# Shaping a minibinder for a bacterial DUF1364 protein

The target is a bacterial protein containing DUF1364, a domain of unknown function. Its binding site runs along a helix that offers both hydrophobic and charged side chains, and extends onto neighbouring loops.

Target sequence: MSKLRQSAKGMPCTLQLECCNHNCETTVLAHIRLGFNAGFGQKPPDHHALFACSDCHDAIDGRTKDYWDYKDLLRGHLRTMDVWVKQGLIKF

Starting minibinder, 76 residues: PDVGQTLVFAAPGDESTRRQGREAALRAVREQGPAFAERRVPAFDHLTVREFLRALEEVTENPAGRENVREILAAL

Here is the predicted structure of the unmutated complex.
Amino acid sequence: MSKLRQSAKGMPCTLQLECCNHNCETTVLAHIRLGFNAGFGQKPPDHHALFACSDCHDAIDGRTKDYWDYKDLLRGHLRTMDVWVKQGLIKF
Amino acid sequence: PDVGQTLVFAAPGDESTRRQGREAALRAVREQGPAFAERRVPAFDHLTVREFLRALEEVTENPAGRENVREILAAL
Repeated sequence: MSKLRQSAKGMPCTLQLECCNHNCETTVLAHIRLGFNAGFGQKPPDHHALFACSDCHDAIDGRTKDYWDYKDLLRGHLRTMDVWVKQGLIKF
Repeated sequence: PDVGQTLVFAAPGDESTRRQGREAALRAVREQGPAFAERRVPAFDHLTVREFLRALEEVTENPAGRENVREILAAL
């Protein structure tokens, strides 16, 4: 398990869409999939990701019809990067 | 350039990191010229750099980070 995946455990969801369950126990590292326009099988790198509760994760993976937009993903990613920088898990 | 490099100037981390990212982004704008604005952003490849920076300005919560984005946009 990568340190980035482990960093999501217990963290507040960074998306907080209307469907958010606000349950930190369900939070996982959810990968951002917009960059795979060519249709593909391979997961994005763990740093192309964000912390999402189970319900927001289902929404952004297209498993539900809850609304979201690419700007929600970008906002969630920025919030997640802030956590990683503050924890020393990534450097620029 | 990966997502991390693209976002460092807007990231809510520390001021030193944002400043380094801002300097790197402004350098890229100067060196690559108009072609840089039209490049695709890897994790958000439906967006050009210009479109991505406009979205970033909208969603960046940190005021200093948002101002960095505005400055980079103005330099394009």

At the start, the binder's middle loop and fourth helix cover the target around Tyr70 and Leu74, while its first helix lies against target Leu78, Met81 and Phe92. Each candidate makes one or two substitutions in the template, the best design so far, and is compared with it. All structures and effects on binding here are computer predictions, not measurements.

## The middle loop and fourth helix

The first candidate is Phe44Met, and the modelled interface deteriorates. In the binder's middle loop, Phe44 rests among target Ile32, Leu34, Leu73 and Leu74. Methionine reaches only Leu34 and Tyr70, and the binder shifts. A flexible chain probably fills this hydrophobic hollow less well than a broad ring.

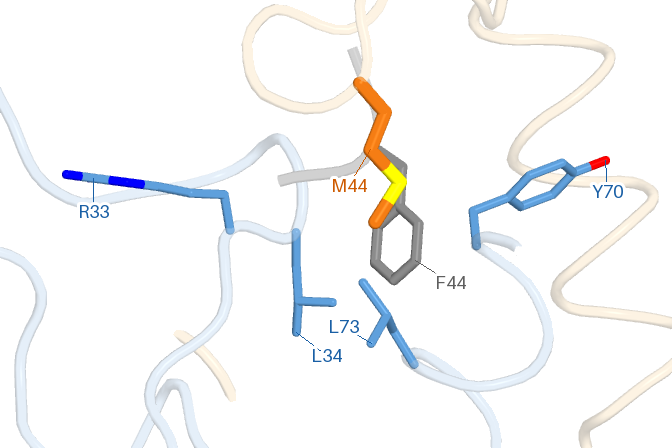
Phe44Met near target Leu34, Tyr70 and Leu73, with the old side chain gray, the new one orange and the target's residues blue. The close-ups each come from a single predicted structure, whose polar contacts are dashed; the text goes by what most predictions agree on, which may be fewer bonds.

With Asp45His + Val59Trp, the modelled interface deteriorates sharply, and no reliable binding arrangement emerges. In the template, loop residue Asp45 touches target Gly35, and Val59 on the fourth helix nestles against target Lys71, Leu74 and Arg75. Tryptophan may be too bulky there, but either substitution could be responsible.

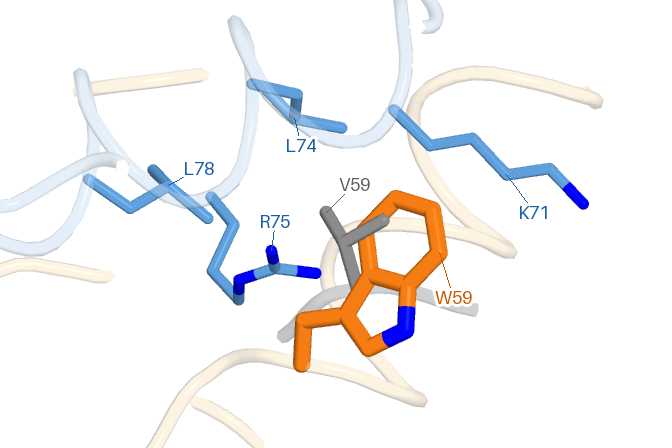
Val59Trp with target Lys71, Leu74, Arg75 and Leu78.

Pro42Gln + Leu47Pro makes the modelled interface much worse, leaving the binder's placement uncertain. Pro42 has no lasting target contact, whereas Leu47 leans on target Tyr70. Removing one proline and adding another could reshape the loop that holds Phe44, though the effects cannot be separated.

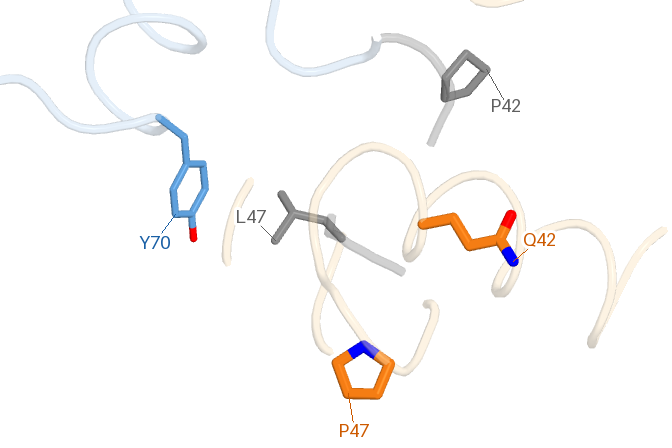
Pro42Gln + Leu47Pro overlaid on the template's pose, with target Tyr70.

## The first helix

Val3Ile leaves the modelled interface essentially unchanged. Near the start of the binder's first helix, isoleucine meets target His48 and His77 just as valine does. The extra carbon seems to fit without adding anything useful, and the template keeps valine.

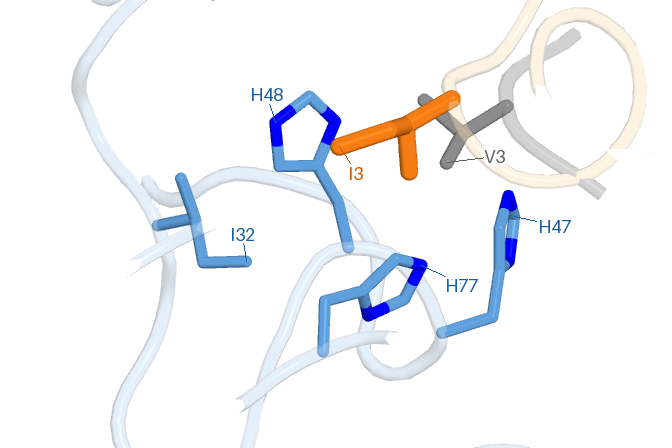
Val3Ile with target Ile32, His47, His48 and His77.

The modelled interface also holds steady with Val3Tyr, which is not kept. The ring retains target His77 and trades His48 for His47. Evidently this position can accommodate a much larger side chain.

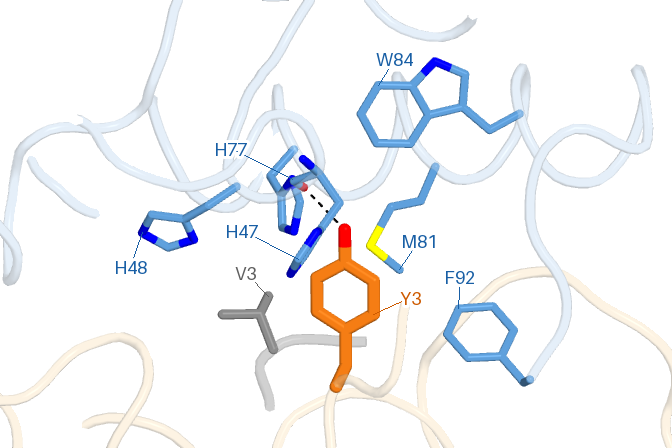
Val3Tyr with target His47, His48, His77 and Met81.

Leu7Gln, a turn further along the helix, causes the modelled interface to deteriorate. Leucine lies against target Leu78 and Met81, while glutamine finds no consistent partner. Its polar amide is probably a poor match for those greasy side chains.

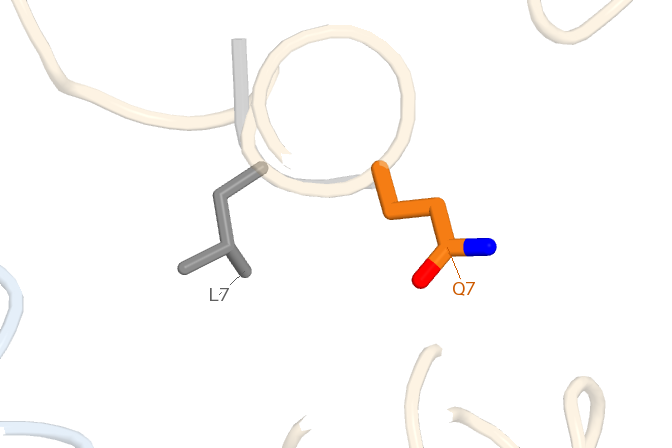
Leu7Gln, with no target residue near enough to be drawn.

With Val3Asn, the modelled interface deteriorates severely. Valine's contacts with target His48 and His77 give way to a complex that cannot be predicted with confidence. Since isoleucine and tyrosine are tolerated, the position appears to need nonpolar surface in this arrangement. Asparagine offers little, and is also a poor helix former.

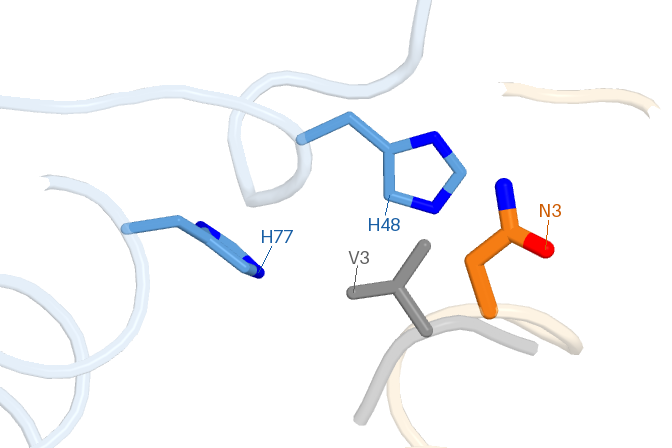
Val3Asn with target His48 and His77.

## Around target Leu74

Leu56Glu brings a steep deterioration in the modelled interface, with no dependable placement for the binder. From the fourth helix, Leu56 presses on target Leu74 and Leu78. Putting a carboxylate there likely strips water from a charge without supplying a partner for it.

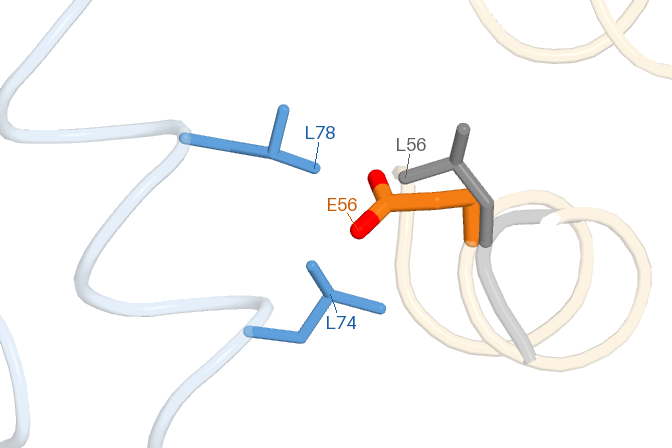
Leu56Glu overlaid on the template's pose, with target Leu74 and Leu78.

The modelled interface deteriorates with Phe44Val. Valine touches only target Tyr70, giving up the phenylalanine's hold on Ile32, Leu34, Leu73 and Leu74, and the binder moves. Taken with the methionine result, this suggests that hydrophobicity alone is insufficient: the hollow favors phenylalanine's size and shape.

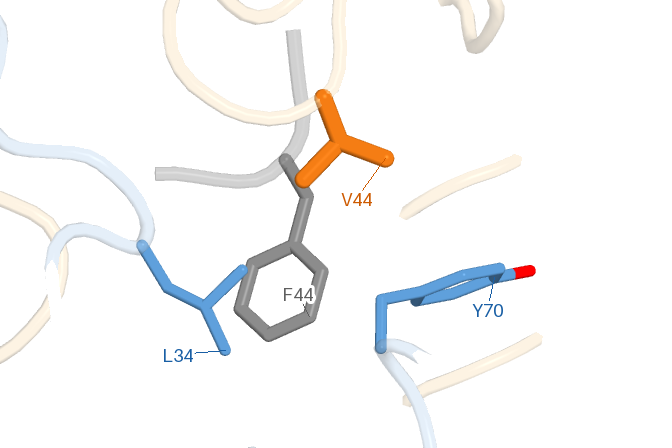
Phe44Val with target Leu34 and Tyr70.

## The N-terminal stretch and second helix

With Asp2Glu + Phe9Leu, the modelled interface improves greatly, and this candidate becomes the template. Binder Asp2 only grazes target His47, and Glu2 has no stable contact. On the first helix, Phe9 has no regular partner, but Leu9 settles against target Met81 and Phe92.

The binder also repositions. Its Leu7 leaves target Leu78 and Met81, its Val8 moves from Phe92 to Leu78, and its Asp14 and Gln20 reach Val85 and Phe92, respectively. The gain may come from this broader repacking, and neither substitution can be credited alone.

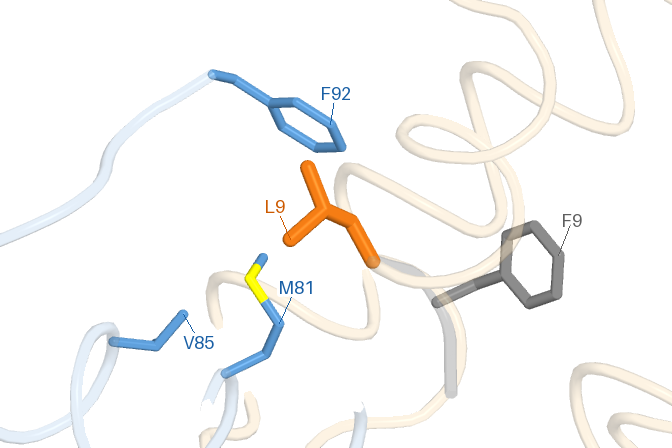
Phe9Leu with target Met81, Val85 and Phe92.

Gly13Lys improves the modelled interface and is carried forward. In the loop after the binder's first helix, glycine forms a backbone hydrogen bond to target Asp82. Lysine preserves that bond and adds packing against the same residue. Its positive charge may also suit the aspartate, although no salt bridge appears.

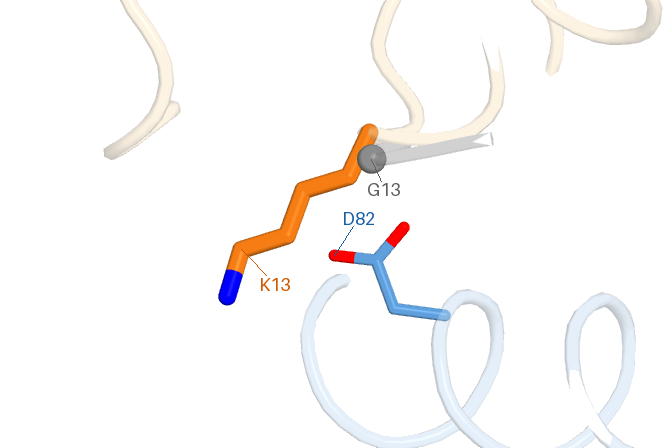
Gly13Lys with target Asp82.

Ser16Met makes the modelled interface deteriorate drastically, and the complex loses any trustworthy arrangement. Ser16, on the binder's second helix, has no persistent target contact, so lost contacts do not explain the result. A longer side chain might crowd its surroundings.

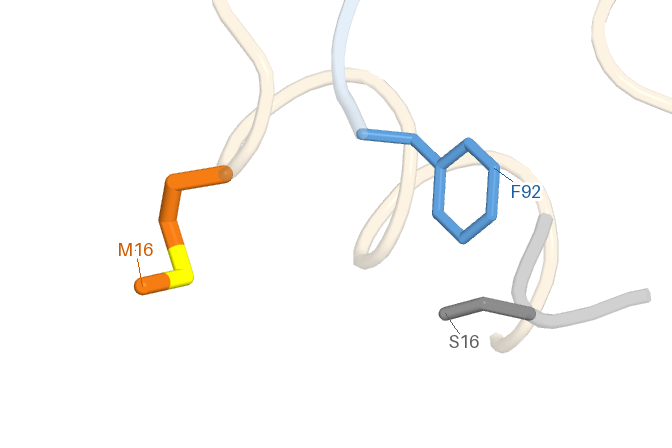
Ser16Met overlaid on the template's pose, with target Phe92.

The modelled interface improves with Pro12Thr, which joins the template. In the binder loop beside Lys13, proline merely brushes target Asp82, whereas threonine sits against both Met81 and Asp82. Its methyl and hydroxyl groups plausibly suit this boundary between greasy and polar surface. Elsewhere, binder Glu2 gains a hydrogen bond to target His48 and binder Thr6 reaches Phe92, while a few other contacts lapse.

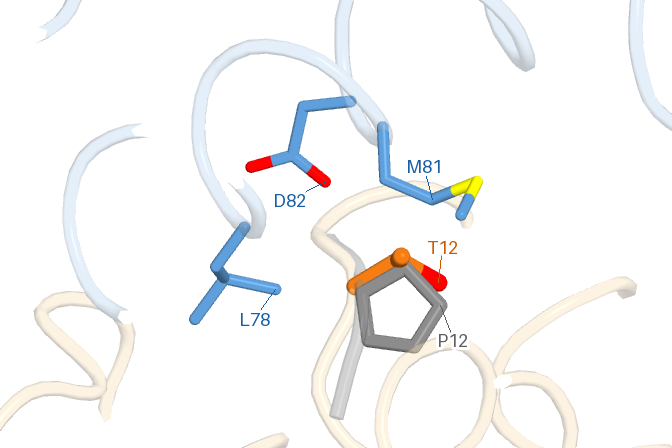
Pro12Thr with target Leu78, Met81 and Asp82.

## Opposite target Arg79

Glu61Asp makes no appreciable difference to the modelled interface. Just past the binder's fourth helix, Glu61 forms a salt bridge with target Arg79. The shorter aspartate keeps the charge but loses the bridge, apparently at little cost.

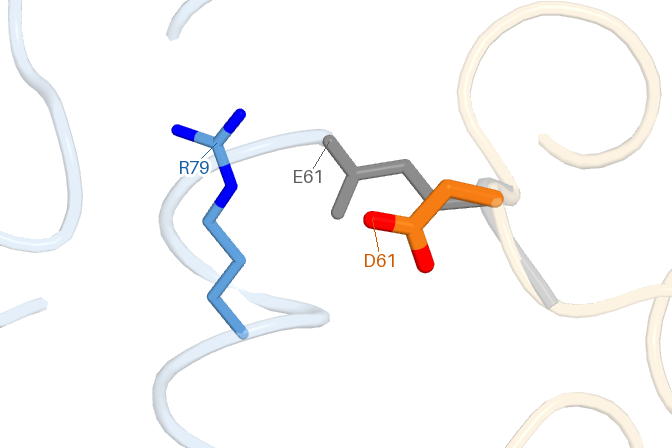
Glu61Asp with target Arg79.

Reversing the charge with Glu61Arg leaves the modelled interface about level too. The bridge to target Arg79 disappears again, and arginine finds no steady replacement. The pairing probably contributes little, as is common for salt bridges exposed to water. Glu61 stays in the template.

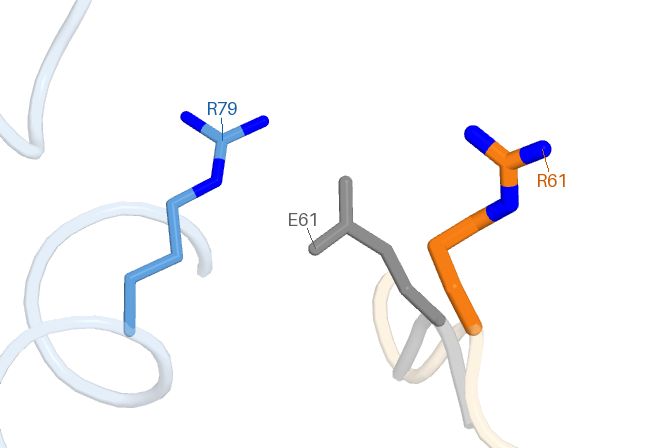
Glu61Arg with target Arg79.

## Across the binding face

With Leu9Gln, the modelled interface is little changed, and leucine stays. Glutamine retains target Phe92 but lets go of Met81. Binder Gln5 and Thr17 pick up Phe92 as Thr6 loses it, and binder Glu2 swaps target His48 for Phe36. This rearrangement may compensate, and it suggests that Leu9's contact with Met81 is dispensable.

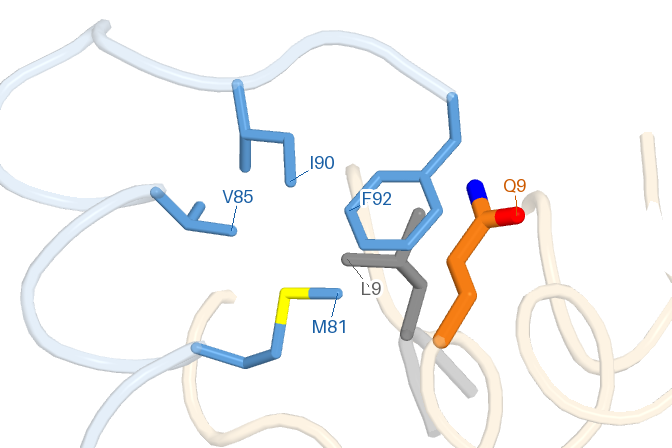
Leu9Gln with target Met81, Val85, Ile90 and Phe92.

His46Ile neither improves nor worsens the modelled interface noticeably, so it is not adopted. Both side chains rest on target Tyr70 from the binder's middle loop. Simple packing seems to be enough here, with no need for histidine's polar ring.

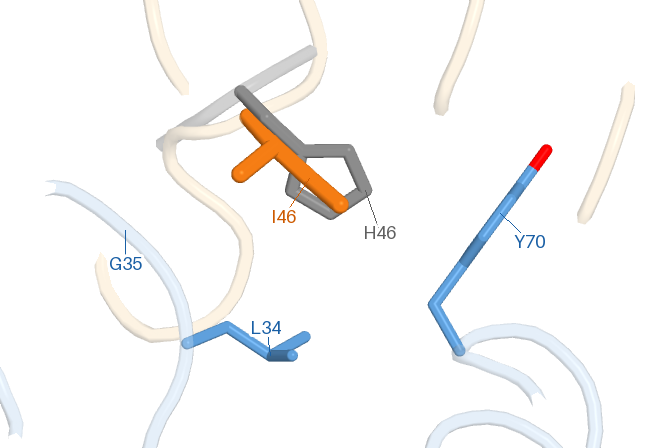
His46Ile with target Leu34, Gly35 and Tyr70.

The modelled interface stays much the same with Ala24Pro + Leu56Met, and the template stands. On the second helix, proline loses alanine's contact with target Phe92. On the fourth, methionine maintains leucine's contact with target Leu74. Given the glutamate result, position 56 seems to need hydrophobic character more than an exact shape, though the paired substitutions could mask each other.

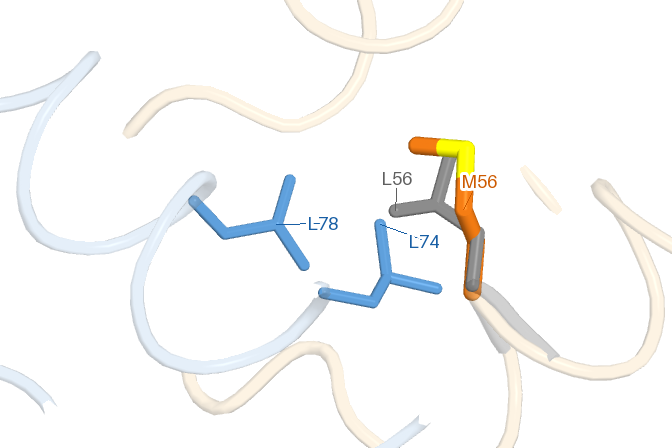
Leu56Met with target Leu74 and Leu78.

Asp14Asn has a negligible effect on the modelled interface and is not retained. The similarly shaped side chains both touch target Val85 from the loop before the binder's second helix, suggesting that charge matters little here.

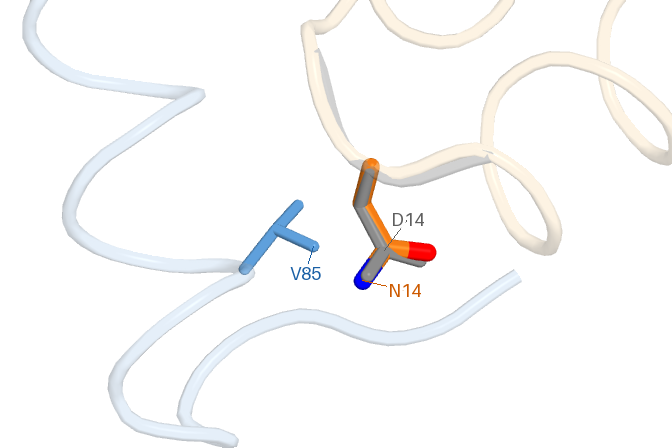
Asp14Asn with target Val85.

## The whole interface

The best design combines Asp2Glu + Phe9Leu + Pro12Thr + Gly13Lys. Its modelled interface is confidently predicted and greatly improved over the start.

Final sequence: PEVGQTLVLAATKDESTRRQGREAALRAVREQGPAFAERRVPAFDHLTVREFLRALEEVTENPAGRENVREILAAL

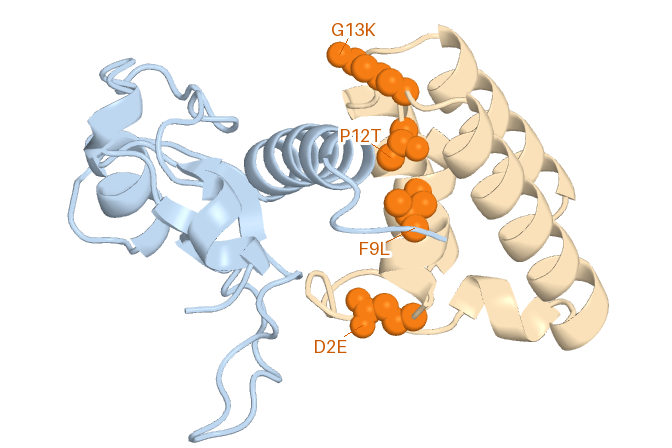
The final complex, with the target pale blue, the binder pale orange and the side chains that differ from the start as orange spheres.

The predictions favor a hydrophobic anchor around target Leu74. Binder position 44 does best with phenylalanine, which also reaches target Ile32, Leu34 and Leu73, and position 56 accepts leucine or methionine. Binder Phe52 and Val59 complete that patch, with Leu47 against target Tyr70 nearby.

Further along the target helix, the predictions favor the arrangement that arrives with Glu2 and Leu9 together, in which binder Val8 ends up covering target His77, Leu78 and Met81. Beside target Asp82, they prefer threonine at binder position 12 and lysine at 13, with the backbone hydrogen bond intact. Binder positions 9, 14, 46 and 61 tolerate changes in polarity or charge, without gaining from those tried.

The substitutions to avoid, by these predictions, are methionine or valine at binder position 44, glutamate at 56 and methionine at 16, along with the pairs Asp45His + Val59Trp and Pro42Gln + Leu47Pro. In the starting arrangement, asparagine at 3 and glutamine at 7 are also disfavored: wherever the first helix lies against the target's helix, it appears to need mostly nonpolar side chains.